# Charge, backbone and shape in a nanobody's recognition of a GIY-YIG domain

A surface that mixes acids, bases and nonpolar groups poses a problem: any polar group a binder covers loses its water and needs another partner. This site on a bacterial GIY-YIG domain-containing protein is such a surface, with charged helices and exposed loop backbone around hydrophobic strand residues. All structures and binding effects here are inferred by computation, not observed.

Target: MCNRHAFDFDADKAYEDQLVSVLDASPNHPLTAPEAPQQPGIYVLFRKGLPVYVGQAVKLRGRLSDHRKKIENRQGISAGEVTCRFLTIRTMWEVARAEAALIQRYKPDWNGIPGFSMHIPGIGRLGKPGYVNEWDKRFPPRKK

Starting nanobody: EVQLVESGGGLVQAGGSLRLSCVASGITISNDPLAWYRQPPGNERDWVATILGSDPNYADSVKGRFTVSRDNAKNTLYLQMNSLEPEDTATYYCWDNIERIWGQGTLVTVSS

Computed backbone of the complex, before any changes:
């Protein structure tokens, strides 16, 4: 039997392809000066041109500033080697869909690292001597 | 089954040029973030260049001399290396960031 009567369209794949295409064509900004608006959207962090983190924000500029702070003053990495791309998205439910699609597409390493991906590294650590989260193990804080 | 195969390495005099190729089989690499790395003799693997879509990114040591590109119709990643210097001597590897696979490497030797 031939397939002349079948329609086999993958809408999720089509969405992902278009989203990735738009993101890849968008400007790449140094994380130290991202020039992002205070608007909702999604963003991707890159190290050496490879995607390492995907996130969403109600306010892109503030969220990217927070990420810069998490990277500054650490051994083995500098904020100057990290860049970002972002897309503004009007509604937060579409932001969540876009974030999920990019995470599935890029499988970024940093999204699974405790202490970075939760945006609150070490909140539960204060007062627990000897505990070192995985982000701190990978990129230890610099000594003063 | 799924593999990346580099070619185009060889011996070249300083100031010369080479073009490396990385052909993918068993996968389509057209939308993958792709990279070139190199391993100098007795040293660790160093990042050289990445291409995301059509947007390249380069290590400072190769900017202006190397050009990364891809040909989606041939499922191939390229590295054009110009103005080669002896410190560019290394085995060059391609990397597919989605499939998390390396090629076998192609040796580039740059003589004085």
């Amino acid at each position: 039997m031939c397939n002349r009567h079948a329609f086999d369209f993958d809408a999720d794949k089509a969405y992902e392809d278009q989203l990735v295409s738009v993101l890849d064509a968008s400007p790449n900004h140094p994380l130290t000066a991202p020039e992002a608006p205070q608007q909702p959207g999604i963003y991707v962090l890159f190290r050496k041109g490879l995607p390492v983190y995907v996130g969403q924000a109600v306010k892109l500029r503030g969220r990217l500033s927070d990420h810069r702070k998490k990277i500054e003053n650490r051994q083995g990495i500098s904020a100057g080697e990290v860049t970002c791309r972002f897309l503004t998205i009007r509604t937060m439910w579409e932001v969540a869909r876009a974030e999920a699609a990019l995470i599935q597409r890029y499988k970024p390493d940093w999204n699974g690292i405790p202490g970075f991906s939760m945006h609150i590294p070490g909140i539960g650590r204060l007062g627990k001597p000897g505990y070192v989260n995985e982000w701190d193990k990978r990129f230890p804080p610099r000594k003063k | 089954e799924v593999q990346l195969v580099e070619s185009g390495g060889g011996l070249v005099q300083a100031g010369g040029s080479l073009r490396l190729s990385c052909v993918a089989s068993g996968i389509t690499i057209s939308n993958d973030p792709l990279a070139w790395y190199r391993q100098p003799p007795g040293n660790e693997r160093d990042w050289v260049a990445t291409i995301l879509g059509s947007d390249p990114n380069y290590a400072d040591s190769v900017k202006g001399r190397f050009t990364v590109s891809r040909d989606n119709a041939k499922n191939t990643l390229y590295l054009q290396m110009n103005s080669l210097e002896p410190e560019d001597t290394a085995t060059y590897y391609c990397w597919d960031n989605i499939e998390r696979i390396w090629g076998q490497g192609t040796l580039v030797t740059v003589s004085s």

Numbering is sequential along each chain, not by an antibody scheme. Substitutions are always in the nanobody, and each mutant is compared with the parent, the best design so far.

## 1. L52→Q

In CDR2, L52 rests against target D24, F46 and R85. Against the parent, L52→Q is predicted to bind more strongly, and it is carried forward. Glutamine keeps the F46 contact and hydrogen-bonds to D24 and R85. An amide both donates and accepts, which probably suits these oppositely charged neighbours.

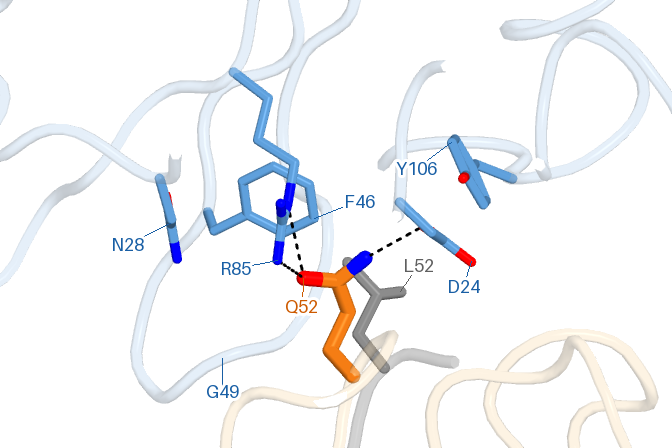
L52→Q beside target D24, F46 and R85, with the old side chain gray, the new one orange and target residues blue. Each close-up shows one of several predicted models, with close polar atoms joined by dashes; only those that persist from model to model count as bonds in the text.

## 2. Q52→L, N97→K, I98→T

Q52 links target D24 and R85, while in CDR3, N97 touches target L50 and P51, and I98 touches R105 and Y106. According to the structural model, these substitutions increase binding, and the mutant becomes the parent.

K97 keeps the packing, forms a salt bridge with target D109 and hydrogen-bonds to the backbone of Y106 and K107. T98 bonds to the target's R105 backbone. With leucine restored, only this CDR3 pair differs from the start, so its polar contacts likely supply the gain.

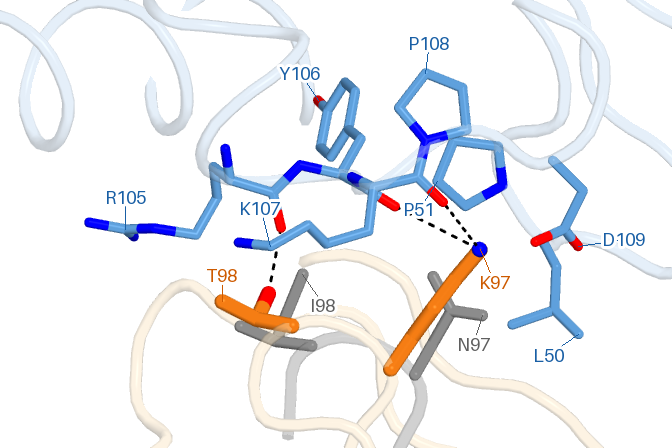
N97→K and I98→T near target L50, R105, Y106, K107 and D109.

## 3. A35→Q, D55→Q, T98→Q

A35 grazes target L50, D55 pairs with target R85, and T98 bonds to the target's R105 backbone. Per the model, the three glutamines probably impair recognition, so the parent stays. Q35 reaches the target's K48 backbone, but Q55 loses the salt bridge, Q98 finds no stable partner and the nanobody shifts. No single substitution can be blamed.

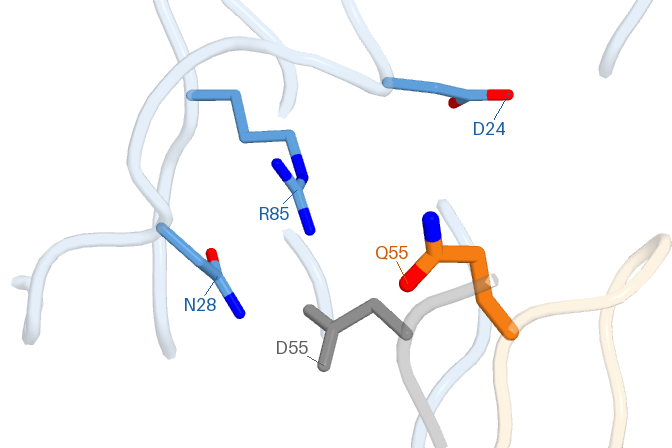
D55→Q near target D24, N28 and R85.

## 4. T50→S, D55→A, K97→L

Nanobody T50 bonds to the target's K48 backbone and touches its G49 and L50; D55 and K97 pair with target R85 and D109. In sum, the prediction is a large setback, and the mutant is dropped. No reliable binding geometry emerges. Removing both salt bridges may contribute, but the effects cannot be separated here.

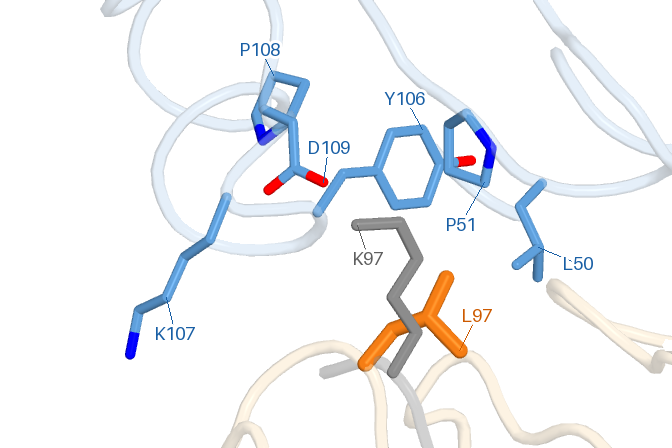
K97→L amid target L50, Y106, K107 and D109.

## 5. G53→K

G53 only brushes target D24. Relative to the parent, G53→K gives weaker predicted binding and is set aside. Lysine hydrogen-bonds to target S21, and the backbones of K53 and S54 bond to target D24, yet L52 loses its packing there. The added bonds may not repay the rearrangement of CDR2.

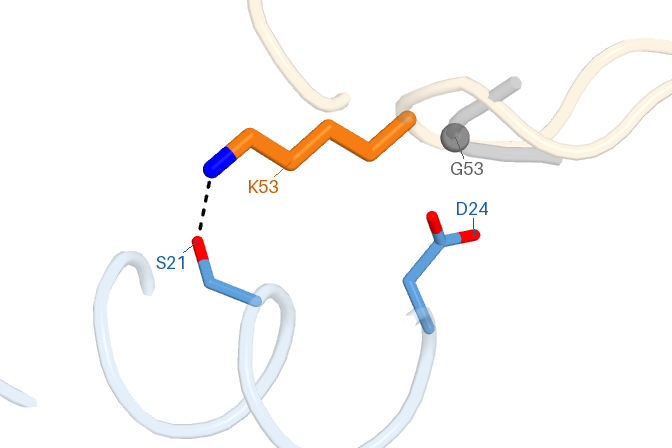
G53→K beside target S21 and D24.

## 6. K97→L

K97 lies across target L50 and P51, bonding to D109 and the backbone of Y106 and K107. The structural model indicates that K97→L greatly decreases binding, leaving no dependable pose, and lysine stays. Leucine offers hydrocarbon but no charge or side-chain donor, so the ammonium group is probably essential. This substitution alone could explain mutant 4.

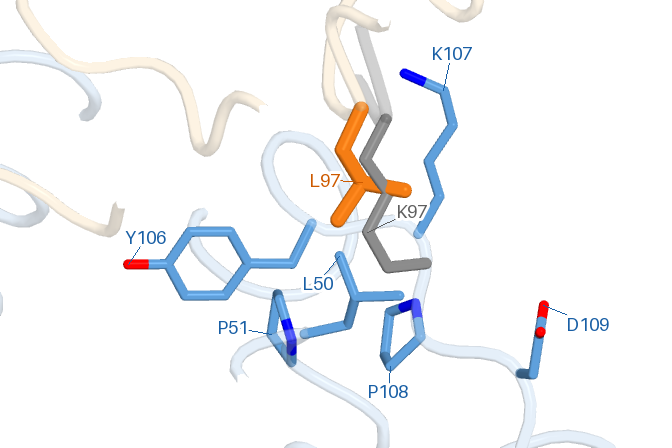
K97→L with target P51, Y106, K107 and D109.

## 7. N31→T, K97→N, T98→I

In CDR1, N31 skims target D17, V20, S21, D24 and R105, while K97 and T98 hold the target's R105–D109 stretch. Per the model, the mutant probably recognizes the target far less well, and it is discarded. T31 bonds to target R105, but N97 and I98 merely pack against target L50 and Y106. Losing their polar links is the likely cost, though T31 may contribute.

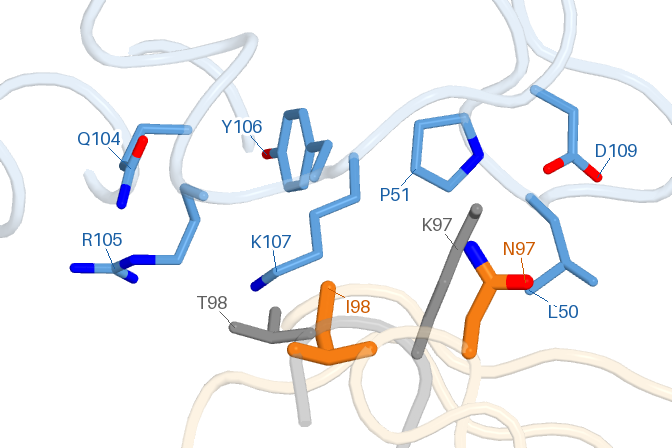
K97→N and T98→I near target L50, R105, Y106 and D109.

## 8. L52→I

L52 sits against target D24 and F46. The computed verdict on L52→I is a major setback, and leucine remains. Isoleucine touches the same residues, while K97 loses its bond to the target's Y106 backbone. These contacts hardly explain so large an effect. Branching at the β-carbon, absent from both leucine and glutamine, may fit poorly.

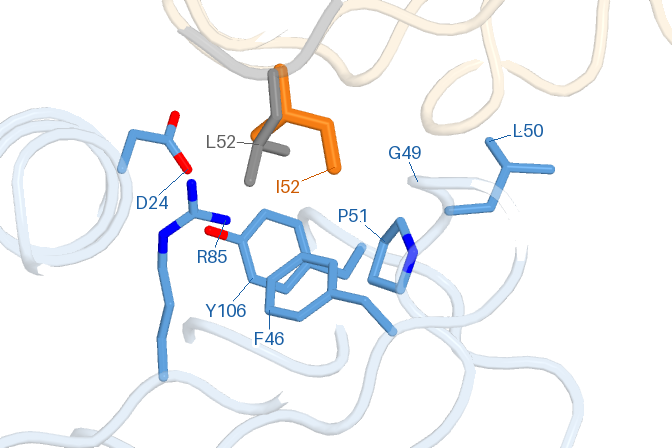
L52→I beside target D24, F46 and R85.

## 9. D32→Y, K97→N, T98→I

D32 forms a salt bridge with target R105, and K97 and T98 bond to the R105–D109 stretch. Compared with the parent, this mutant is predicted to be much weaker and is not kept. Y32 makes no lasting contact, CDR3 loses the same polar links as in mutant 7, and P33 leaves target Y106. The recurring CDR3 reversal is suspect, which obscures the worth of D32 itself.

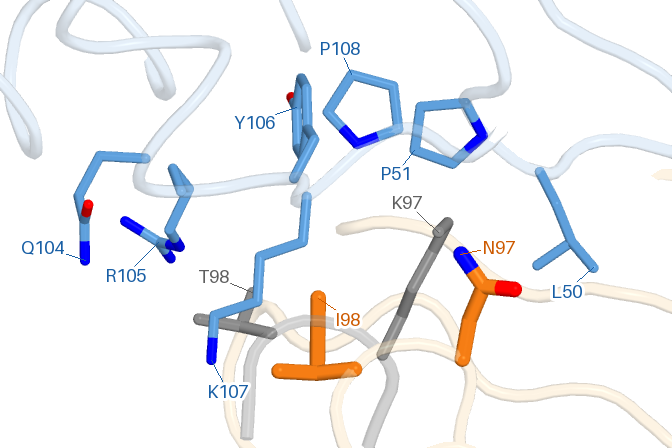
K97→N and T98→I beside target L50, Y106 and K107.

## 10. P33→R, A35→S, K97→T

P33 nestles against target P51 and Y106, A35 grazes target L50, and K97 pairs with target D109. According to the structural model, the substitutions sharply decrease binding, so the parent stands. No pose is trustworthy. Losing lysine may suffice, although a long, charged R33 could also disturb the nonpolar patch.

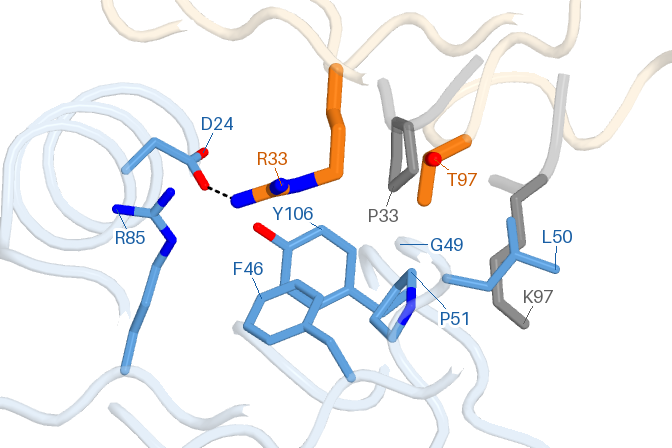
K97→T and P33→R near target F46, L50, P51 and Y106.

## 11. T50→K

Nanobody T50 meets the target's K48 backbone, G49 and L50. Per the model, T50→K probably impairs recognition severely, and threonine is retained. The mutant has no convincing placement. A short hydroxyl-bearing residue seems to fit this close approach, whereas lysine may crowd it and bring positive charge near target R47 and K48.

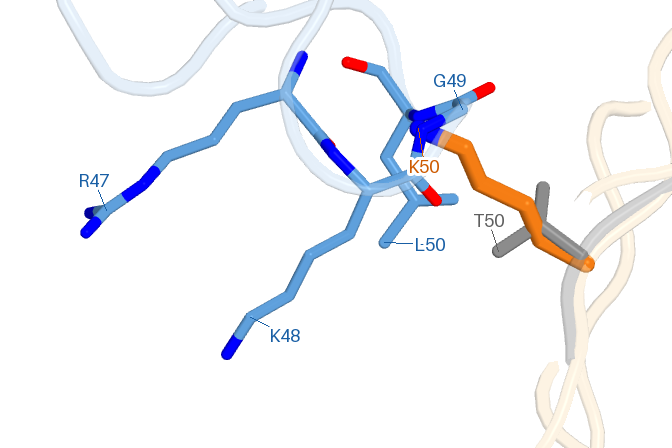
T50→K, overlaid on the parent's pose, beside target R47, K48, G49 and L50.

## 12. P33→V

P33 contacts target P51 and Y106. The prediction for P33→V amounts to a large setback, and proline stays. Valine keeps both contacts, but K97 loses its bond to the target's Y106 backbone. Packing offers little explanation; proline's ring may instead hold CDR1 in a useful shape.

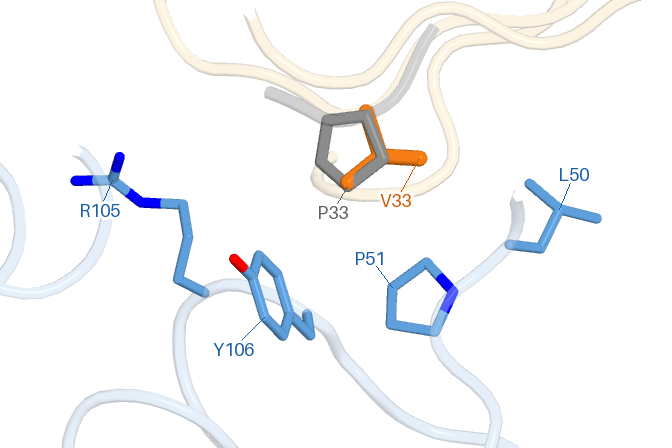
P33→V against target P51 and Y106.

## 13. G53→Y

G53, with no side chain, makes only glancing contact with target D24. Against the parent, G53→Y is computed to bind far more weakly and is rejected. The ring lies on target V20, S21 and D24, while L52 trades D24 for target P51 and Y106. As with lysine, added bulk appears to displace the neighbouring leucine.

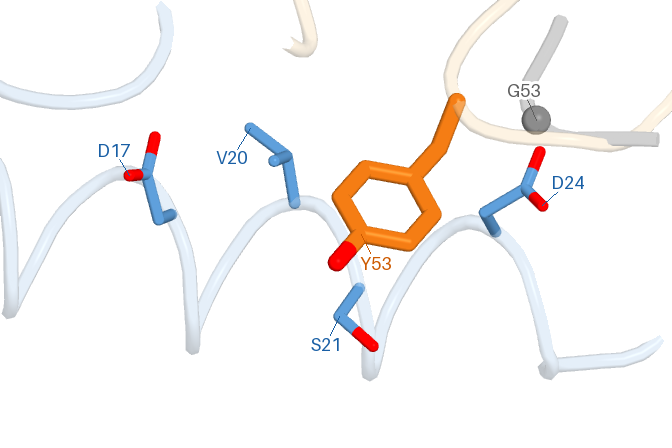
G53→Y beside target V20, S21 and D24.

## 14. G53→K, D55→S, N57→V

G53 brushes target D24, D55 pairs with target R85, and N57 touches target K48 and G49. In the structural model, these substitutions increase binding, making this mutant the parent.

K53 bonds to target S21, S55 hydrogen-bonds to target D24, and V57 rests on target G49. N31 gains a bond to target E16, and this time L52 stays on D24. Since K53 alone is unfavourable, context matters: replacing D55 may let CDR2 approach the acidic D24 without repulsion, though V57 could also help.

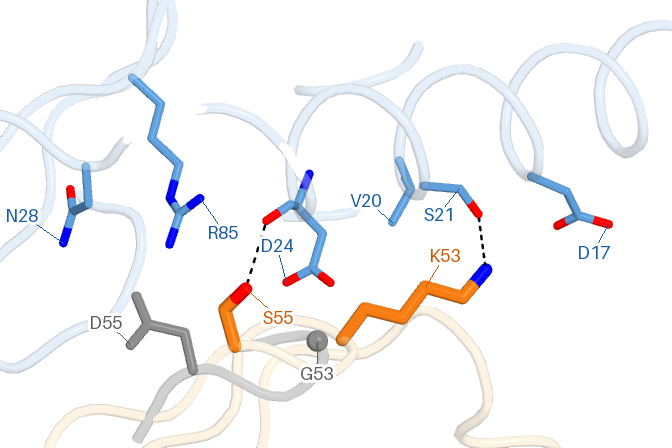
G53→K and D55→S near target V20, S21, D24 and R85.

## 15. T50→N, L52→Q, R100→N

Nanobody T50 bonds to the target's K48 backbone, and L52 packs among target D24, F46, R85 and Y106. R100 binds target D109 and the K107 backbone. Per the model, recognition probably suffers greatly, and the parent is kept. The nanobody adopts a different pose, with N50 on target V132, Q52 on Y131 and N100 grazing P141. Glutamine helps in mutant 1, so the other substitutions or the altered CDR2 are plausible causes.

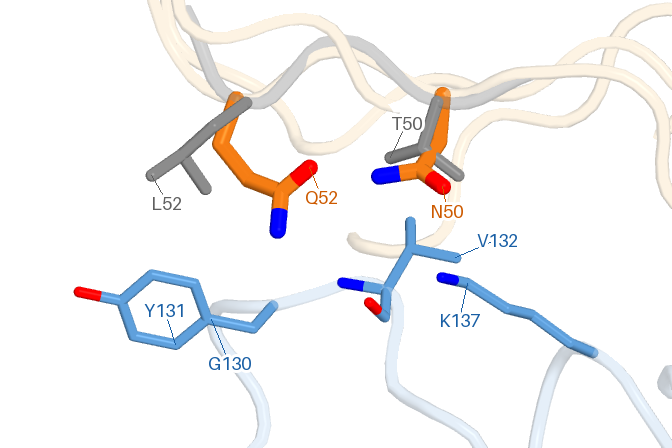
L52→Q and T50→N near target Y131 and V132, with the parent overlaid on the new pose.

## The resulting design

Mutant 14 is the best overall, with a confidently modelled interface and far stronger predicted binding than the start. It carries G53→K, D55→S, N57→V, N97→K and I98→T.

Final nanobody: EVQLVESGGGLVQAGGSLRLSCVASGITISNDPLAWYRQPPGNERDWVATILKSSPVYADSVKGRFTVSRDNAKNTLYLQMNSLEPEDTATYYCWDKTERIWGQGTLVTVSS

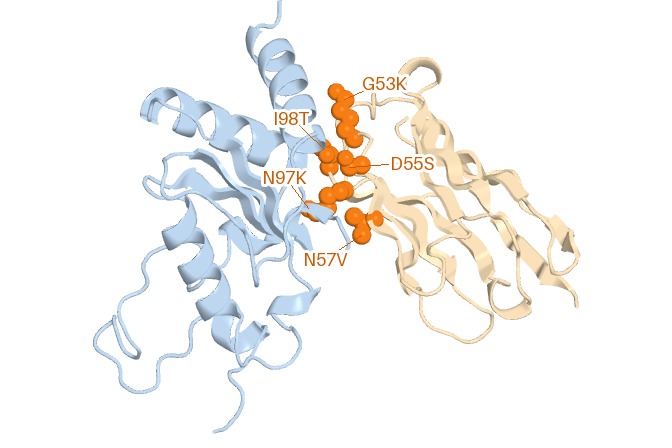
The final complex, target pale blue and nanobody pale orange, with side chains that differ from the start as orange spheres.

## What this target wants

The predictions favor a polar grip on the target's R105–D109 stretch, above all through a long, positively charged side chain at nanobody position 97. T98, R100 and acidic D32 add contacts there, although none is tested alone.

In the centre, they favor close-fitting shapes: proline at 33 against target P51 and Y106, threonine at 50 against the K48 backbone, and leucine at 52 against F46. Glutamine at 52 is favorable in the starting background. Around target S21 and D24, they favor hydrogen-bond donors, with K53 introduced together with S55 and V57.

They disfavor removing the charge at 97, lysine at 50, a large residue at 53 on its own, and even the modest swaps P33→V and L52→I. On this surface, keeping or adding contacts does not ensure better predicted binding.